Student: The target is a transpeptidase from a Rickettsiales bacterium: MNLFVKKSHKKNITYVWHEKKKFICFVGKNGIGFKKREGDLITPKGRFKLIKIFYKKKELNQINTIIPKVEIKKNFAWCTDSRNKKYNSLISKPYGCEYEDLFRKDNLYDIFIILDFNYNSPIKYKGSAIFLHCSESKTKFTEGCIAMSKKDLLKLIPHITSSSNLIIN

The starting minibinder is: MPLEFRFRRSAATGALHGVFVNGRFYSSPSGTLTRRELERFLRRRARLPDRDVREVLREFERLRR

Backbone model:
């Protein structure tokens, strides 16, 4: 089953669509488009696989999924360093690269799903760490990820399979 | 020794969360760098001279405004 990310230009609201249901989401500050590099604040257009779910231990009982799931450990990080051979992949700290911590004190990464954007044989500097993750009440935009409420994300997760795509237009 | 530094913004929030200095990377446990924790890292971990600390702190303040 495919999921669709579309902006309503009339309302200036972006939605994740599953079948006929829509859920509010937040995207990169510079919108949806052709992502050229790290830090361009663009959520990439395209068709992406939902690879695996990362979750904090406290969320385990709420996650019903057939795709791979990984408990987030305190030392987990995501390499965002284009100069490092592990660019755009999971690392364990300590590790000598620039990275994004995955075990956050806020709720943004309580549950997230990695997308296959620039994932296999990543092109350096094109972009990294593009996730479908939780939002909070203050969330207005991301750096290029797709954020939605934890409640809505949990409603979507049971429908995601290994053949599902997130289609971002 | 030439000073090389670069700040990183969180993919989740856009906040300045980390800094690379001369081959060392520091990421704030809170997800947002404070001036105090940055200065501590620059002096104690990266061991920069005062001149270089002032330069990095100046850029930090410029970027966080």
């Amino acid at each position: 089953m495919n999921l669709f990310v579309k902006k309503s230009h009339k309302k200036n609201i972006t939605y994740v669509w599953h079948e006929k249901k829509k859920f509010i989401c937040f995207v990169g500050k510079n919108g949806i488009g052709f992502k050229k590099r790290e830090g361009d604040l663009i959520t990439p257009k395209g068709r992406f696989k939902l690879i695996k779910i990362f979750y904090k231990k406290k969320e385990l009982n709420q996650i019903n999924t057939i795709i791979p799931k990984v408990e987030i450990k305190k030392n987990f990080a995501w390499c965002t360093d284009s100069r490092n051979k592990k660019y755009n992949s999971l690392i364990s700290k300590p590790y000598g690269c620039e990275y994004e911590d995955l075990f956050r004190k806020d709720n943004l990464y309580d549950i997230f799903i990695i997308l296959d954007f620039n994932y296999n044989s990543p092109i350096k500097y094109k972009g990294s760490a593009i996730f479908l993750h939780c939002s909070e009440s203050k969330t207005k935009f991301t750096e290029g990820c797709i954020a939605m409420s934890k409640k809505d994300l949990l409603k979507l997760i049971p429908h995601i399979t290994s053949s599902s795509n997130l289609i971002i237009n | 020794m030439p000073l090389e530094f670069r700040f990183r913004r969180s993919a989740a929030t856009g906040a300045l969360h980390g800094v690379f200095v001369n081959g060392r990377f520091y990421s704030s446990p809170s997800g947002t760098l404070t001036r105090r924790e940055l200065e501590r890292f620059l002096r104690r971990r990266a061991r920069l001279p005062d001149r270089d600390v002032r330069e990095v702190l100046r850029e930090f303040e410029r970027l966080r405004r």

How does it sit?

Tutor: Its strands and a loop lie against the target's E98 to D101 stretch. Binder F20 and F25 rest near target E98, R6 and R8 form salt bridges with it, and the loop around binder S10 reaches target E100 and R104. The structures are modeled, so every binding effect is a prediction too. Each mutant is compared with the template, the best design so far.

Student: What about S10Q? That serine hydrogen-bonds to target E100 and R104.

Tutor: It is strongly disfavored by the calculation, and no reliable pose emerges. Glutamine can hydrogen-bond too, but is probably too long here.

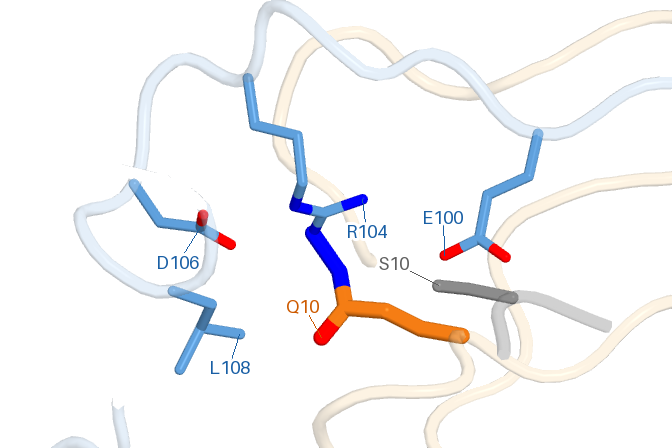
S10Q beside target E100 and R104, with the old side chain gray, the new one orange and target residues blue. Here and below, any dashes link polar atoms that lie close in one sampled model; the text goes by what most predictions agree on, which may be fewer bonds.

Student: And S10R with G14K, where the glycine only grazes target E143?

Tutor: The pair is expected to hurt badly, leaving the placement uncertain. Arginine may crowd the serine's site and repel target R104, though either change could be responsible.

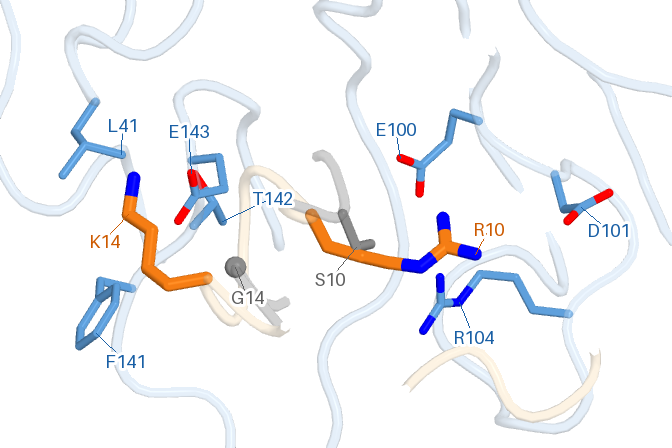
S10R and G14K, laid onto the template's pose, near target E100, R104 and E143.

Student: What of A11R with G14R? The backbone of A11 hydrogen-bonds to target E100, and G14 skims E143.

Tutor: This mutant is less likely to bind, by the model. Without a dependable pose, the two arginines' effects cannot be separated.

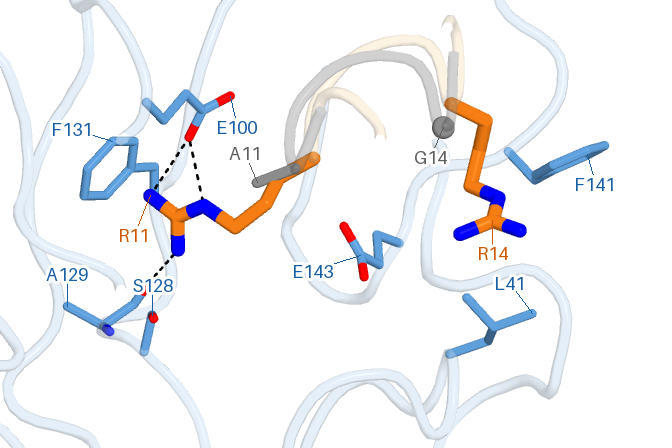
A11R and G14R near target E100, F141 and E143.

Student: R8 hydrogen-bonds to target T80 and lies against E98 in a salt bridge. What does R8N do?

Tutor: It is strongly favored by the calculation and becomes the template. N8 hydrogen-bonds to target E98, while the T80 bonds go, as does binder S27's bond to target D101. The contacts alone don't explain the gain; perhaps a short polar residue fits more comfortably.

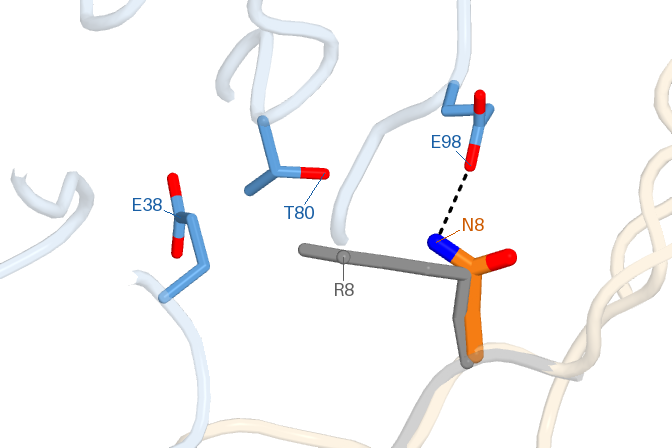
R8N with target T80 and E98.

Student: Then N8Y with S30T? N8 has that bond to target E98, and S30 brushes K105.

Tutor: Together they are predicted to be very harmful, with no settled pose. A bulky ring at position 8 would plausibly crowd the interface, but it isn't tested alone.

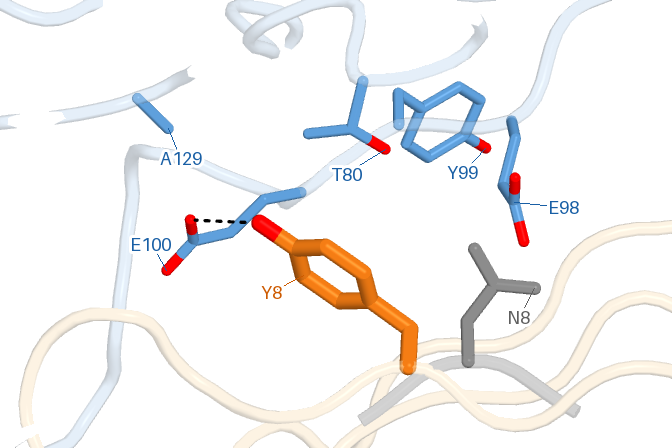
N8Y near target T80, E98 and E100.

Student: R45 is in a binder helix, with no lasting target contact. What about R45E?

Tutor: It is predicted to be harmless, but no improvement, so the template stays. The glutamate makes no steady contact either, which probably explains why reversing the charge matters so little.

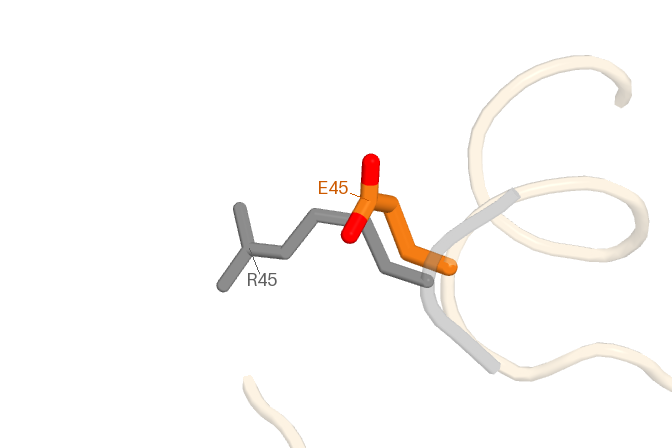
R45E, with no target residue close enough to draw.

Student: How about F25E, on the third strand, where the ring rests against target E98 and Y99?

Tutor: That is computed to be very unfavorable, and the model cannot place the binder with confidence. Losing the ring and putting a negative charge beside target E98 may both contribute.

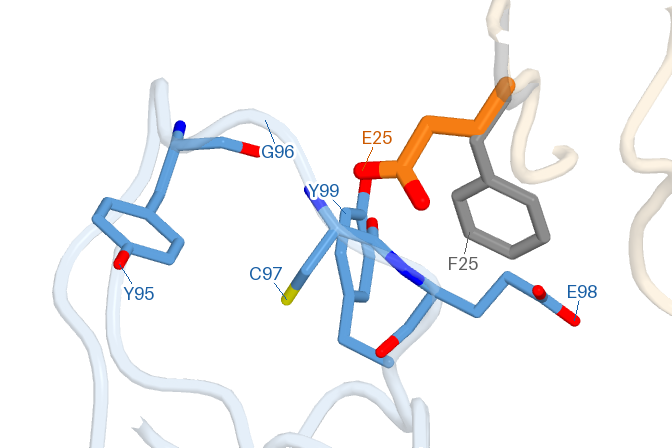
F25E, laid onto the template's pose, by target C97, E98 and Y99.

Student: And F7L with L38V? Neither the strand's F7 nor the helix's L38 steadily touches the target.

Tutor: The mutant is more likely to bind, by the model, and both changes carry forward. Neither new residue makes steady contact, but binder A11 now nestles against target E100, and S27 regains its bond to target D101. The effect may be indirect, through the binder's own packing.

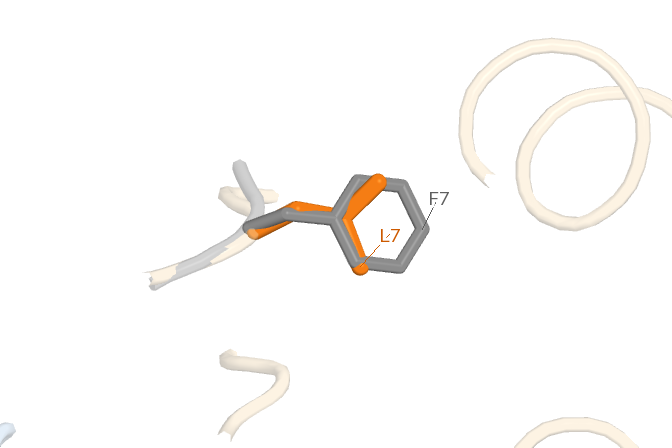
F7L, with no target residue near enough to show.

Student: What if S10M replaces the serine bonded to target E100 and R104?

Tutor: Expected to hurt greatly, it yields no trustworthy pose. Methionine cannot replace the hydroxyl's bonds, and like glutamine and arginine it is longer, suggesting a tight polar site.

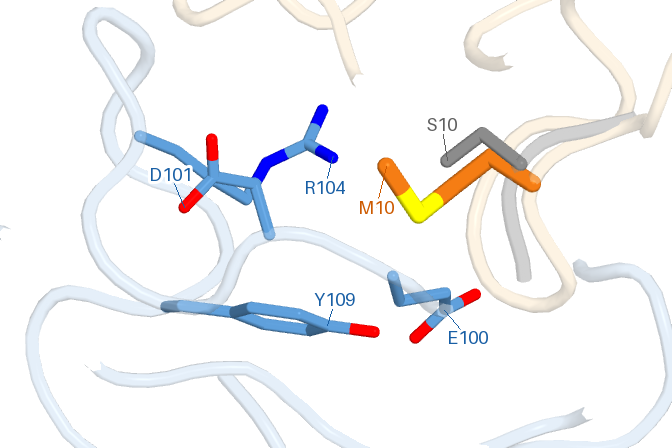
S10M beside target E100, R104 and Y109.

Student: F20, on the second strand, leans on target E98. How does F20L fare?

Tutor: The calculation disfavors it. Leucine still touches E98, and binder N8 now presses against it too. A flat ring may simply cover this surface better.

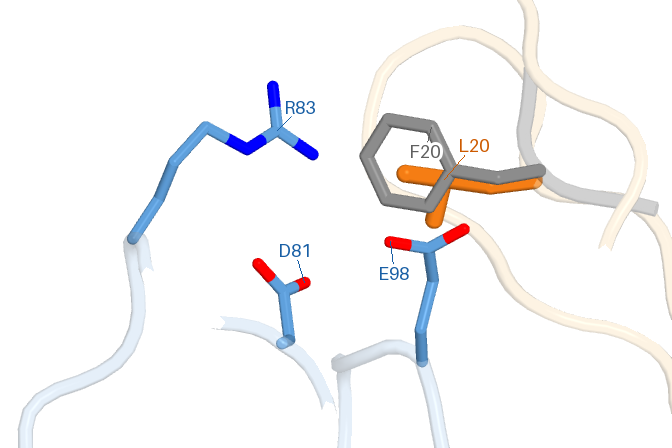
F20L near target D81, R83 and E98.

Student: What about A11R with S30D? A11 meets target E100 through packing and a backbone bond, and S30 hardly reaches K105.

Tutor: The pair is predicted to be helpful and joins the template. R11 keeps the E100 contacts, lies along target T80 and forms a salt bridge with E38, while D30 pairs with target K105. Binder R6 also gains a bridge to target D81. Complementary charges plausibly help, but neither change is isolated, and A11R was disfavored alongside G14R in an earlier template.

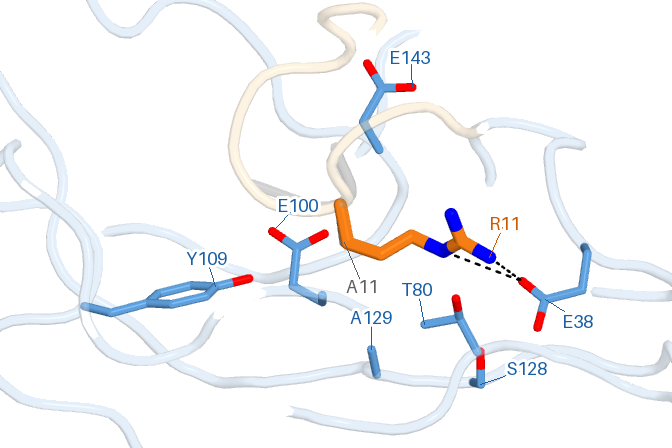
A11R among target E38, T80 and E100.

Student: A12 sits against target R104 and Y109, its backbone bonded to E100. And A12H?

Tutor: It is much less likely to bind, by the model, and has no convincing pose. A ring probably cannot fit where the methyl tucks in.

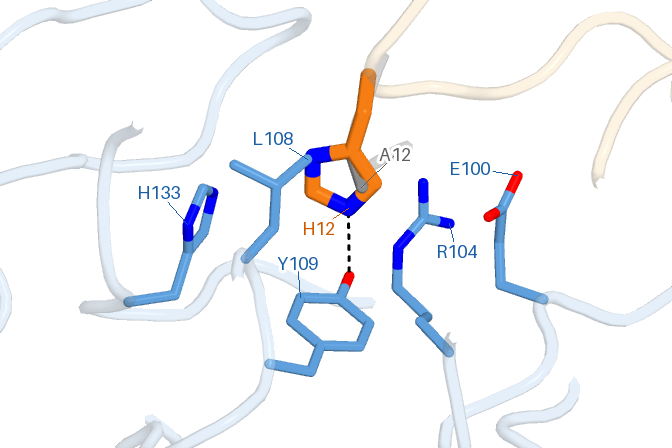
A12H with target E100, R104 and Y109.

Student: What does F25Y do, adding a hydroxyl to the ring over target C97, E98 and Y99?

Tutor: It is computed to be unfavorable. Tyrosine hydrogen-bonds to the backbone of target Y99, but binder H17 loses its bond to that backbone. The contact with target C97 goes too, as does R6's bridge to D81. The hydroxyl may displace an existing partner rather than add support.

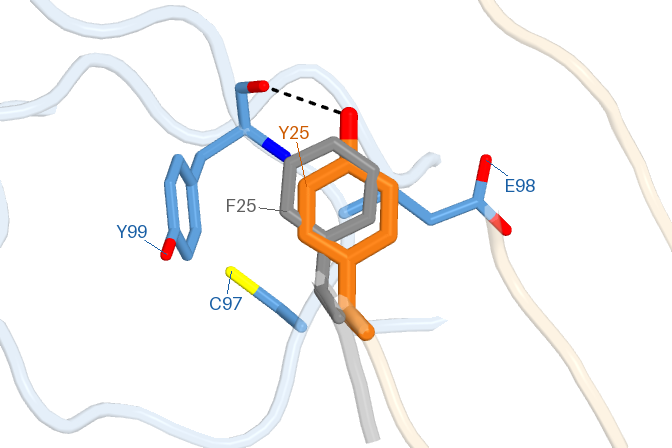
F25Y against target C97, E98 and Y99.

Student: And R6K with L7A? R6 bridges to target D81 and E98 and lies against R83 despite their like charge; L7 just grazes E98.

Tutor: These changes are expected to hurt. K6 keeps the E98 bridge and stays near R83, but loses D81 and the packing, while A7 has no steady contact. Binder R11 also leaves target E38. Arginine's broader tip may span the acids better, though L7A could contribute.

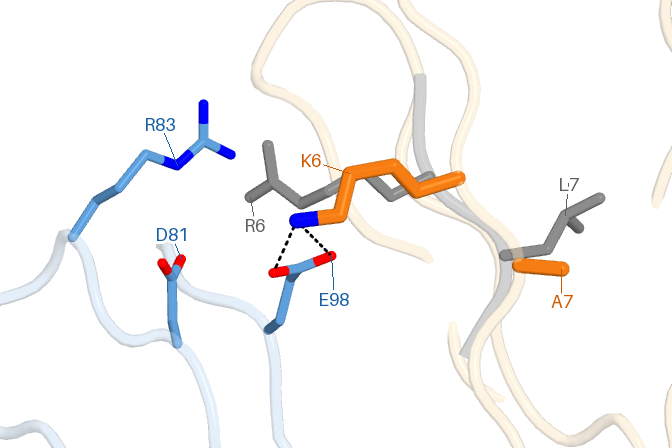
R6K and L7A near target D81, R83 and E98.

Student: What of the loop changes T13I and G23A? T13 lightly touches target R104, D106, L108 and E143, and G23 skims G96.

Tutor: They are predicted to be very harmful, and the pose becomes uncertain. Such faint contacts explain little; isoleucine may suit the charged surroundings poorly, or the turn may need glycine.

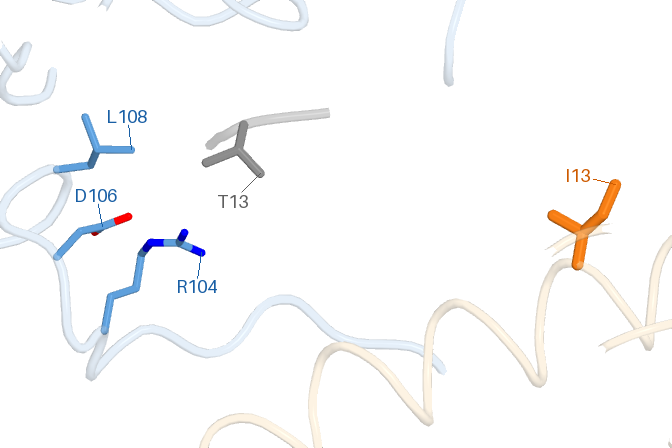
T13I, laid onto the template's pose, near target R104, D106 and L108.

Student: How about N8M with R11K? N8 bonds to target E98, while R11 bridges to E38 and contacts T80 and E100.

Tutor: The pair is disfavored by the calculation. K11 keeps those partners and adds target A129 and a bridge to E143. However, M8 merely rests against E98, and binder R6 loses target D81. The missing hydrogen bond may outweigh the additions, but the changes are not separated.

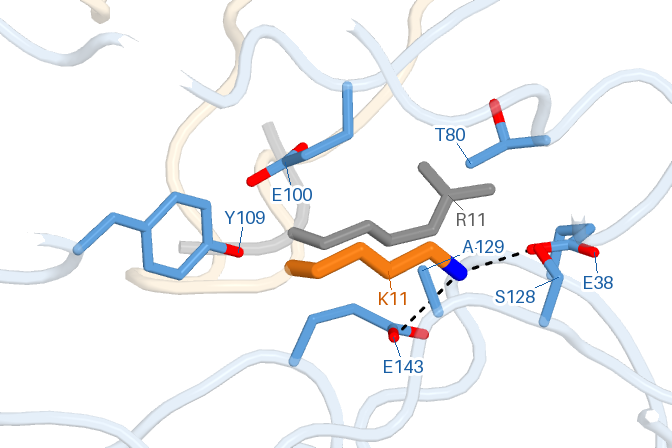
R11K among target E38, E100 and E143.

Student: And F25I with P29Q? F25 covers target C97, E98 and Y99, and P29 is only just in reach of K105.

Tutor: This is computed to be highly unfavorable. Q29 settles against K105, but I25 loses C97, and binder N8's bond to target E98 and R11's bridge to E38 disappear. A branched side chain may replace the ring poorly, or losing proline may loosen the loop.

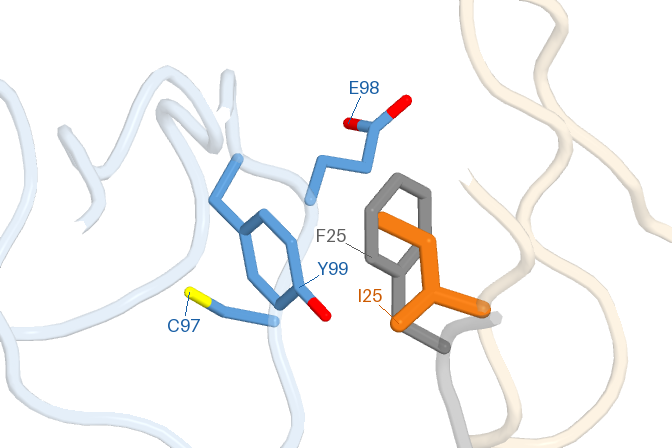
F25I by target C97, E98 and Y99.

Student: What about F25L, at the same ring, with D30W, at the aspartate paired with target K105?

Tutor: The mutant is far less likely to bind, by the model. L25 retains only Y99, and W30 touches K105 without a salt bridge. Binder R6 and R11 also lose their bridges to target D81 and E38. Reduced coverage and lost charge pairing could both matter.

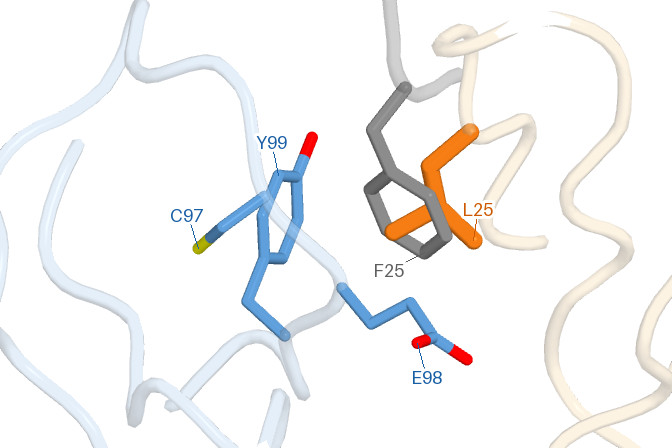
F25L by target C97, E98 and Y99.

Student: Which design comes out best?

Tutor: The template carrying F7L, R8N, A11R, S30D and L38V, which is far more likely to bind than the start, by the model, and has a confidently predicted interface: MPLEFRLNRSRATGALHGVFVNGRFYSSPDGTLTRREVERFLRRRARLPDRDVREVLREFERLRR

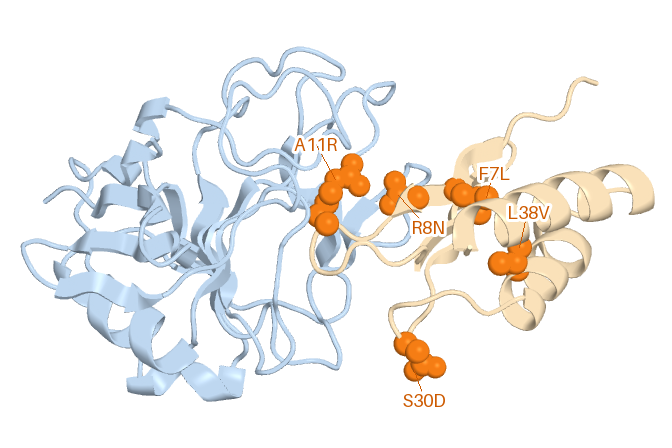
The final complex, target pale blue and binder pale orange, with side chains that differ from the start as orange spheres.

Student: So what does this target want from a binder?

Tutor: The predictions favor phenylalanines at binder positions 20 and 25, covering the target around C97 to Y99, and a short polar asparagine at 8, bonded to target E98. In the loop they favor small residues: serine at 10 for target E100 and R104, and alanine at 12 against Y109. Binder H17 and S27 add hydrogen bonds to target Y99 and D101.

Around that core, they favor opposite charges: binder R6 by target D81 and E98, R11 by E38, and D30 by K105, though that evidence comes from paired changes. They argue against enlarging positions 10 or 12, replacing either phenylalanine, or assuming that an added contact means a better design.